A lysine on a loop of the large ribosomal subunit protein uL23 stands out at the site considered here, because both chains of the starting antibody Fv converge on it.

Target sequence: MSREAMYDIVRAPLITEKATALSEKNQVAFKVAIDATKPEIKVAVETLFGVKVLGVNTLVQKGKTKRFKGRPGQRSDVKKAFVQLAEGQSIDLTAKLV

Starting design: VH: QVQLVQSGAEVKKPGSSVKVSCKASGGTFDDHPVNWVRQAPGQGLEWMGGIVPILDFANYAQKFQGRVTITADKSTSTAYMELSSLRSEDTAVYYCARQGDSDDYAVQGMAVWGQGTTVTVSS VL: QSVLTQPPSASGTPGQRVTISCSGSSSNIGSKFVNWYQQLPGTAPKLLIYDNNKRPSGVPDRFSGSKSGTSASLAISGLQSEDEADYYCAAFDGIIGGWVFGGGIKLTVL

The two are predicted to dock like this:
Amino acid sequence: MSREAMYDIVRAPLITEKATALSEKNQVAFKVAIDATKPEIKVAVETLFGVKVLGVNTLVQKGKTKRFKGRPGQRSDVKKAFVQLAEGQSIDLTAKLV
Amino acid sequence: QVQLVQSGAEVKKPGSSVKVSCKASGGTFDDHPVNWVRQAPGQGLEWMGGIVPILDFANYAQKFQGRVTITADKSTSTAYMELSSLRSEDTAVYYCARQGDSDDYAVQGMAVWGQGTTVTVSS
Amino acid sequence: QSVLTQPPSASGTPGQRVTISCSGSSSNIGSKFVNWYQQLPGTAPKLLIYDNNKRPSGVPDRFSGSKSGTSASLAISGLQSEDEADYYCAAFDGIIGGWVFGGGIKLTVL
């Protein structure tokens, strides 16, 4: 499996004001594949970034319905993971994901 | 406690390939990265790459990119490292190593090491 | 050139305390856990310290690790003749995307 296939599990870091608050709690947020399990997310983050993961929480944000020419359309659901790092560890989110 | 047993010593000619095996026993395999580290005579430790078997994901040090292939067979709990286009400077002891999964659950990196496989490249 | 810098050698006499240094950068020691390995002649490396300062089962408490900024230290108190070995620091490097080692330090017990 290539590095690109690994990025199918951990797709993009979330760099927002909420991500800054998570950094104070030593947490990092990612968009992840919808079918990714917590164990898969844990080992992927540990392998990609060389950090110790203490826990993973996930949520799914349902896609919003939009109308296009009178027909309903729906954006894809988004799964997010909130990854708790061991104390004293950090990830440089700008260096790894293109 | 997991143990790693490696294949035996090899003598190779320049330009050939070598494939070293690393069998895990007495523990879990699929979700633990297996790393490959080599040590030339009288030299330090050098990370070559590693694989996560459950993800089928291999990562390589830049120095070895293009010459090394790391694979895993989950059905036999065995990782493999193949190094091609061998040169005399590839003469080294090759180790596999991984995290422990018993008393040292919190240990990161390379807690458990294979016995090493000596590869000699001579003309 | 190793990515992590260690002095090439150190020495001490039985009973003394020896400190072994390891210097890195923000992409490795500064942001990642440091491990230490002991390698006796003719053997595979053995994990001595993990997660900066923790000891695996069977490692005596006279071995201790610490880290400050981008540097790490291994201290050996009550030095014994069997401590004569090579010692390596190691960490993951977030820019390189892999494990990096110090060049190793040969500890001689006089």

All structures and outcomes below are computed predictions, and none is measured. Binder residues carry the prefix HC (heavy chain) or LC (light chain), and all others belong to the target. Numbering is sequential along each chain.

At the start, that lysine, Lys52, forms a salt bridge with LC Asp51 and lies against LC Phe33 and HC Gln108. Nearby, LC Lys32 hydrogen-bonds to the target backbone, while HC Val52, HC Leu55 and HC Phe57 cover a helical surface that includes Met6, Val43 and Thr47.

## Variant 1: LC Gly94

Aspartate in place of LC Gly94 is favored by the calculation. The glycine, in CDR-L3, has no steady partner, whereas the aspartate hydrogen-bonds to the backbone of the target's Asp92. This added anchor probably explains the gain, although HC Phe57 also shifts its packing toward Leu48. The variant becomes the running best.

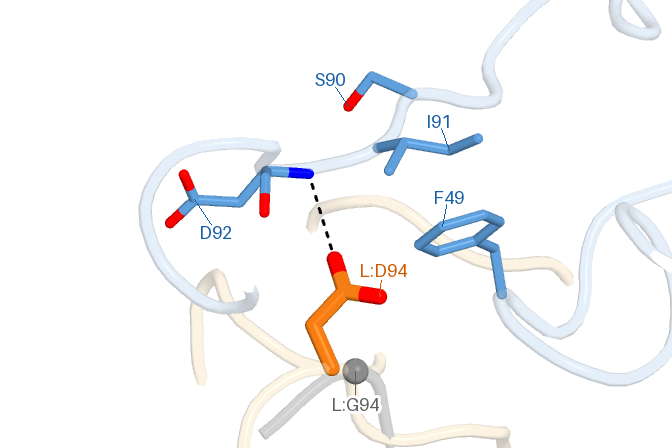
Aspartate (orange) in place of LC Gly94 (gray), with the target's Ser90, Ile91 and Asp92 in blue. Here and below, any dashes link polar atoms that lie close in one sampled model; a bond that most other predictions lack is treated as absent in the text.

## Variant 2: LC Gly97

With leucine in place of LC Gly97, predicted binding is reduced. This CDR-L3 position merely trades a glancing contact with Lys96 for one with Leu48, which does not explain the loss. The loop may need glycine's conformational freedom.

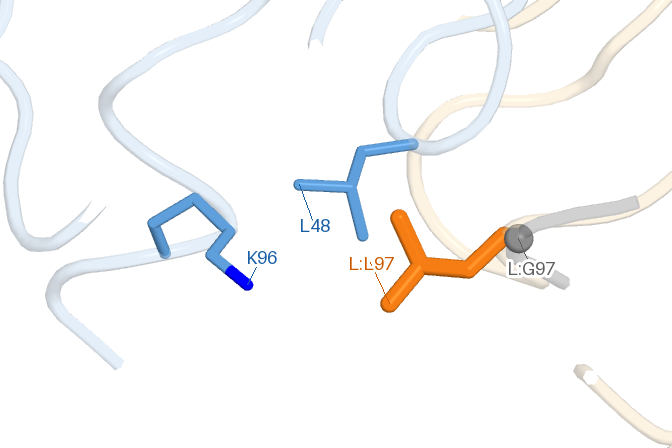
Leucine in place of LC Gly97, with Leu48 and Lys96.

## Variant 3: HC Phe57 and LC Phe92

Asparagine in place of HC Phe57, together with tyrosine in place of LC Phe92, weakens the modelled interaction. In CDR-H2, the phenylalanine rests against Arg3, Met6, Thr47 and Leu48, and the small, polar asparagine holds none of these. The tyrosine preserves the CDR-L3 packing and adds a hydrogen bond to the Leu48 backbone. The lost HC ring is thus the likelier cause, though neither substitution is tested alone.

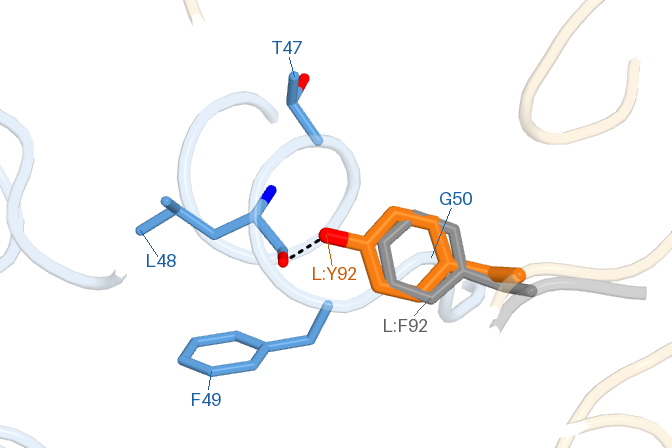
Tyrosine in place of LC Phe92, with Leu48, Phe49 and Gly50.

## Variant 4: LC Asp94

The calculation disfavors tryptophan in place of LC Asp94. The indole reaches Ala95 but gives up the hydrogen bond to Asp92, and the backbone bond between LC Ser31 and Ser90 also disappears. Extra nonpolar surface appears to be a poor exchange for these polar links, and the aspartate stays.

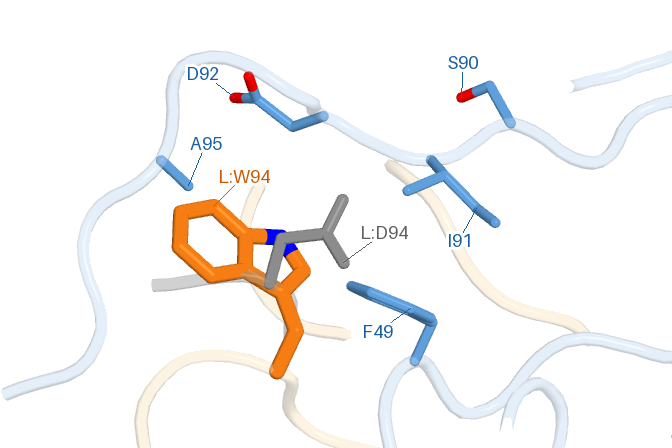
Tryptophan in place of LC Asp94, with Ser90, Asp92 and Ala95.

## Variant 5: LC Phe33

Tyrosine in place of LC Phe33 leaves predicted binding essentially unchanged. Either ring in this CDR-L1 position lies against Ala86 and Gln89. Tyrosine gains a hydrogen bond to the Glu87 backbone but loses the packing against Lys52, and the two effects may cancel. Phenylalanine is retained.

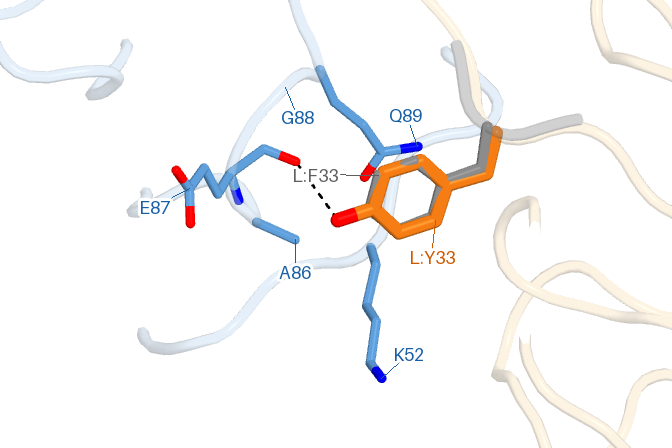
Tyrosine in place of LC Phe33, with Lys52, Ala86, Glu87 and Gln89.

## Variant 6: LC Lys32

With tyrosine in place of LC Lys32, the modelled interaction gets much weaker. The CDR-L1 lysine bonds to the backbone at both Phe49 and Ser90, a task well suited to a flexible chain ending in an ammonium group. A rigid ring probably cannot bridge the two segments, but the variant's placement is too uncertain for its contacts to be read.

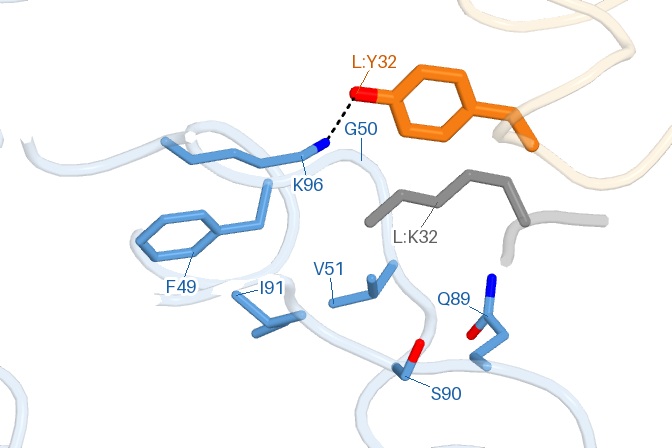
Tyrosine in place of LC Lys32, with Phe49, Val51 and Ser90.

## Variant 7: HC Gln108

Glycine in place of HC Gln108 makes little difference to predicted binding. In the running best, this CDR-H3 glutamine only grazes Glu46 and Val51, so there seems to be little to lose. Glycine makes no lasting contact, and neighboring HC Val107 settles against both residues. The substitution is not carried forward.

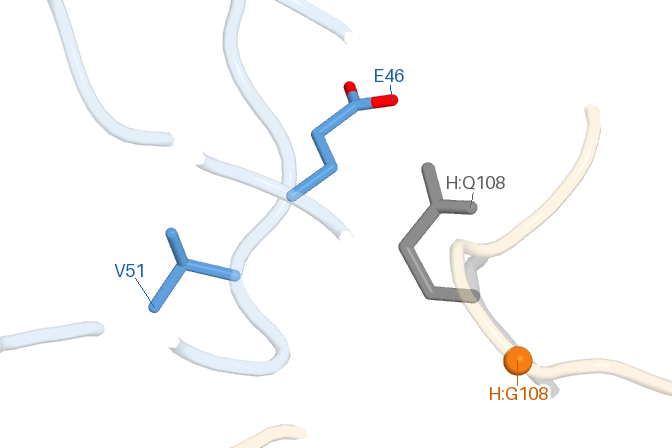
Glycine in place of HC Gln108, with Glu46 and Val51.

## Variant 8: HC Asp31

Tyrosine in place of HC Asp31 improves predicted binding. The CDR-H1 aspartate scarcely reaches Val43, but tyrosine lies against Pro39 and Glu40, and HC Pro33 now meets Val43. The benefit plausibly comes from covering more of this helix, and perhaps from removing a negative charge near Glu40. This variant is the new running best.

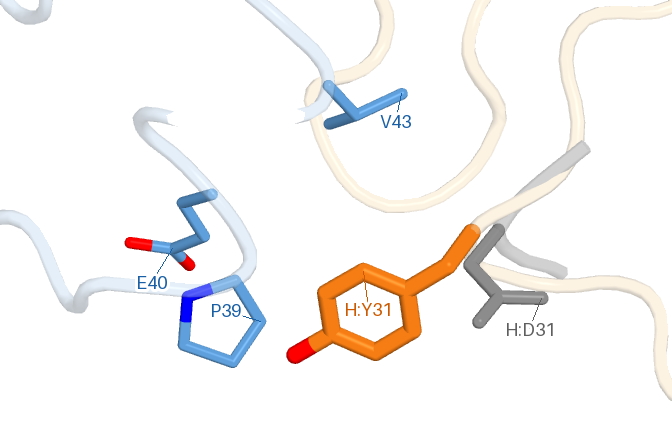
Tyrosine in place of HC Asp31, with Pro39, Glu40 and Val43.

## Variant 9: HC Leu55

Phenylalanine in place of HC Leu55 is disfavored by the calculation. The CDR-H2 leucine nestles among Met6, Ile9, Glu40, Val43 and Ala44. Phenylalanine keeps most of these neighbors but loses Met6, while HC Pro33 parts from Val43. Both side chains are hydrophobic, so the difference probably lies in size and shape.

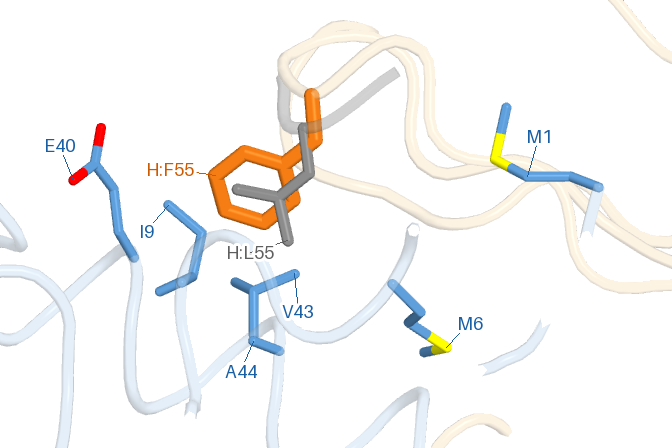
Phenylalanine in place of HC Leu55, with Met6, Ile9, Glu40, Val43 and Ala44.

## Variant 10: HC His32

With asparagine in place of HC His32, the modelled interaction stays about as strong. Neither residue engages the target from this CDR-H1 position, and a lost contact between HC Val107 and Lys52 has no evident cost. Histidine remains.

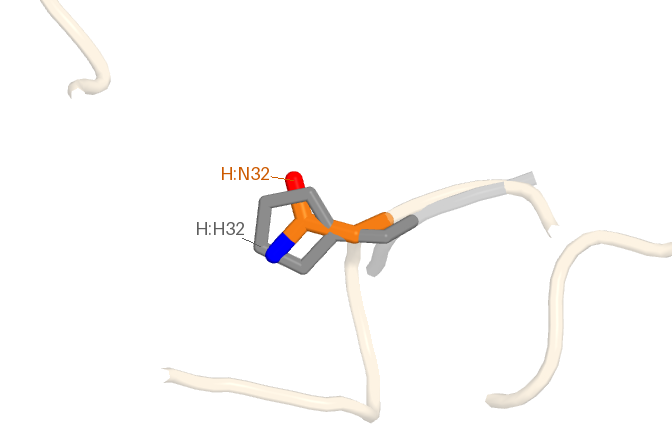
Asparagine in place of HC His32, with no target residue near enough to show.

## Variant 11: HC Gln108

Asparagine in place of HC Gln108 is neither favored nor disfavored by the calculation. Glutamine now just brushes Lys52, and the shorter amide only skims Glu46, Gly50 and Val51. One loose fit apparently equals another, and the running best stands.

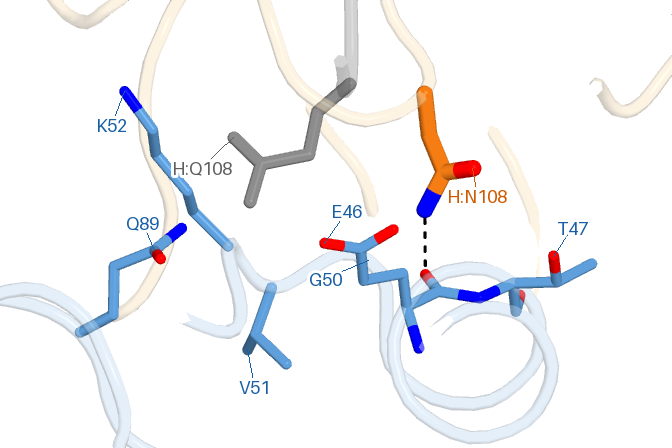
Asparagine in place of HC Gln108, with Glu46, Gly50, Val51 and Lys52.

## Variant 12: HC Ala58

Glutamate in place of HC Ala58 leaves predicted binding about the same and is not kept. The CDR-H2 alanine lies at the fringe of Arg3, whereas glutamate rests against Met1 and hydrogen-bonds to its backbone. Chain ends are often mobile, which may be why these new contacts bring no clear return.

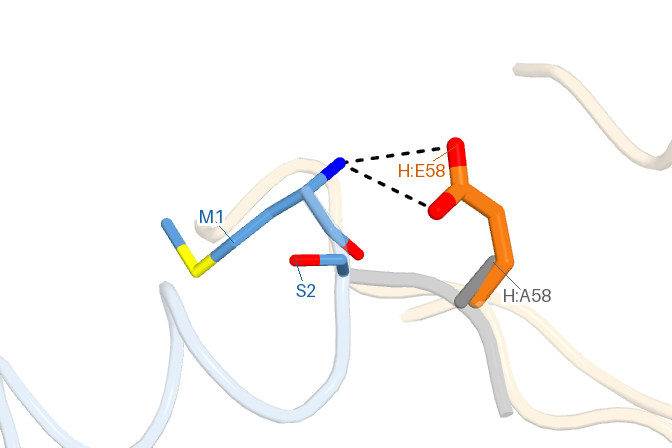
Glutamate in place of HC Ala58, with Met1 and Ser2.

## Variant 13: HC Tyr31

With methionine in place of HC Tyr31, predicted binding is effectively unchanged. Methionine covers Pro39 and Val43, where tyrosine covers Pro39 and Glu40. This suggests that an uncharged side chain able to reach Pro39 is enough, aromatic or not. Tyrosine stays in the running best.

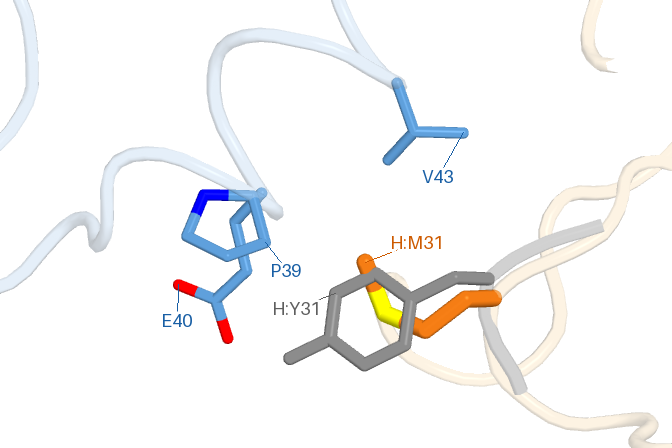
Methionine in place of HC Tyr31, with Pro39, Glu40 and Val43.

## Variant 14: HC Tyr105 and LC Phe92

Combining tryptophan in place of HC Tyr105 with lysine in place of LC Phe92 sharply reduces predicted binding. In CDR-H3, the tyrosine's packing against Lys52 gives way to a faint contact with Lys42. The new LC lysine keeps Gly50 but loses Leu48 and Phe49. Hydrogen bonds from LC Ser31 to Ser90 and from LC Asp94 to Asp92 also vanish. With both chains disturbed, the loss cannot be assigned to either substitution.

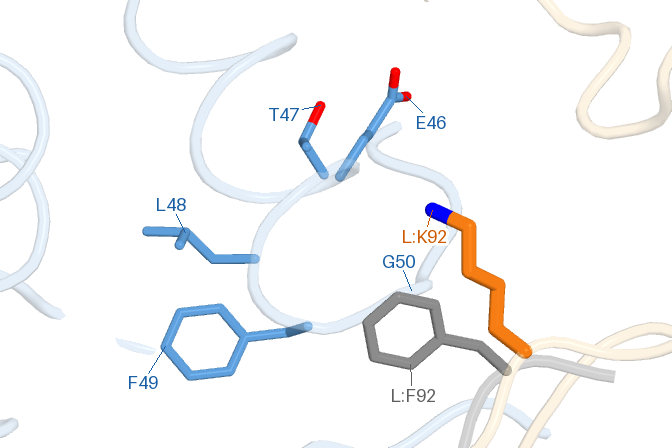
Lysine in place of LC Phe92, with Leu48, Phe49 and Gly50.

## Variant 15: LC Lys32

Methionine in place of LC Lys32 is strongly disfavored by the calculation. Methionine is similarly long and flexible, but its side chain cannot donate hydrogen bonds. The links to the Phe49 and Ser90 backbones are replaced by marginal contact with Phe49 and Gly50, and LC Ser31 and LC Asp94 lose their bonds too. Taken with the tyrosine result, this points to the ammonium group as an organizer of the region.

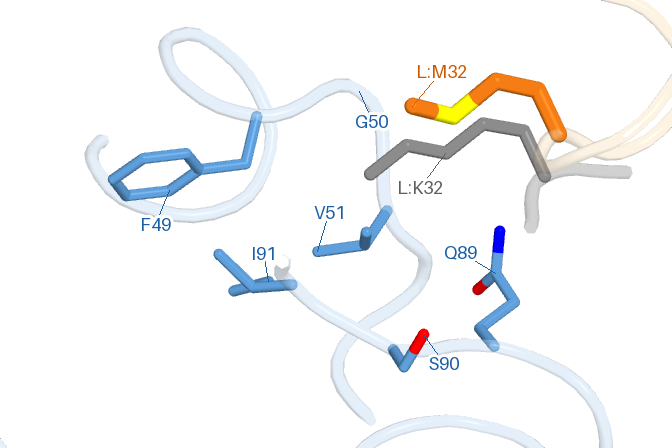
Methionine in place of LC Lys32, with Phe49, Gly50 and Ser90.

## Variant 16: LC Phe92

Arginine in place of LC Phe92 leaves the modelled interaction about as strong as before. It keeps Gly50 and exchanges packing against Leu48 and Phe49 for a hydrogen bond to the Thr47 backbone. Several LC bonds to Ser90 and Asp92 are also lost, so the contacts do not fully explain the tolerance. Phenylalanine is kept, although its ring appears replaceable.

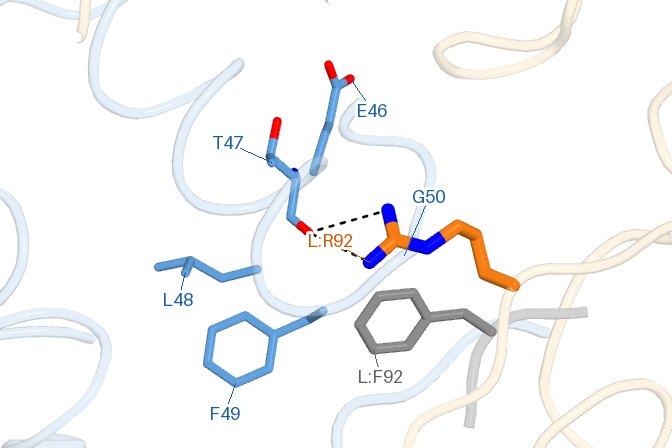
Arginine in place of LC Phe92, with Thr47, Leu48, Phe49 and Gly50.

## Variant 17: HC Gln108 and LC Ser31

With leucine in place of HC Gln108 and isoleucine in place of LC Ser31, the modelled interaction gets stronger. Where glutamine hardly meets Lys52, leucine fits against Glu46, Val51 and Lys52. The CDR-L1 isoleucine preserves serine's backbone bond to Ser90 and adds packing against Asp92. Elsewhere, HC Gln99 gains a hydrogen bond to Glu46. Even charged residues offer carbon surface to a nonpolar neighbor, so either substitution or both could be responsible. Both are carried forward.

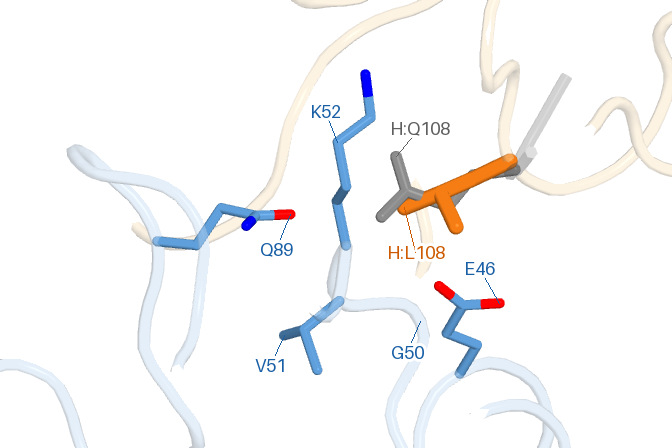
Leucine in place of HC Gln108, with Glu46, Val51 and Lys52.

## What the target wants

Variant 17 is the best design overall, combining HC Tyr31, HC Leu108, LC Ile31 and LC Asp94. Its predicted binding is greatly improved over the start, though confidence in the modelled interface is moderate.

Final design: VH: QVQLVQSGAEVKKPGSSVKVSCKASGGTFDYHPVNWVRQAPGQGLEWMGGIVPILDFANYAQKFQGRVTITADKSTSTAYMELSSLRSEDTAVYYCARQGDSDDYAVLGMAVWGQGTTVTVSS VL: QSVLTQPPSASGTPGQRVTISCSGSSSNIGIKFVNWYQQLPGTAPKLLIYDNNKRPSGVPDRFSGSKSGTSASLAISGLQSEDEADYYCAAFDDIIGGWVFGGGIKLTVL

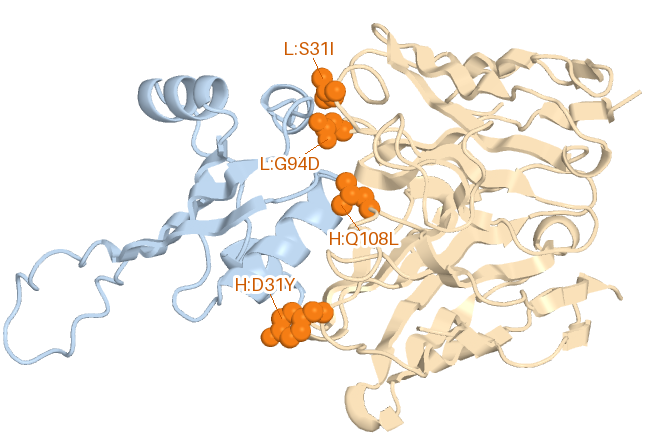
The final complex, with the target pale blue, the binder pale orange and side chains that differ from the start as orange spheres.

On the LC side, the predictions favor hydrogen bonds to the target backbone. Lysine at LC 32, bridging Phe49 and Ser90, is the clearest requirement, and aspartate at LC 94 is preferred to glycine or tryptophan. LC 33 accepts phenylalanine or tyrosine, and LC 92 phenylalanine or arginine. The salt bridge from LC Asp51 to Lys52 persists, but its contribution is untested.

Across the helical surface, they favor well-fitted packing: leucine at HC 55, probably phenylalanine at HC 57, and tyrosine or methionine at HC 31. Branched nonpolar side chains at HC 108 and LC 31 are favored as a pair, while extra contacts with Met1 offer little.

The calculations argue against exchanging LC Lys32 for an uncharged residue, putting bulky side chains at LC 94 or LC 97, and enlarging HC Leu55 to an aromatic ring.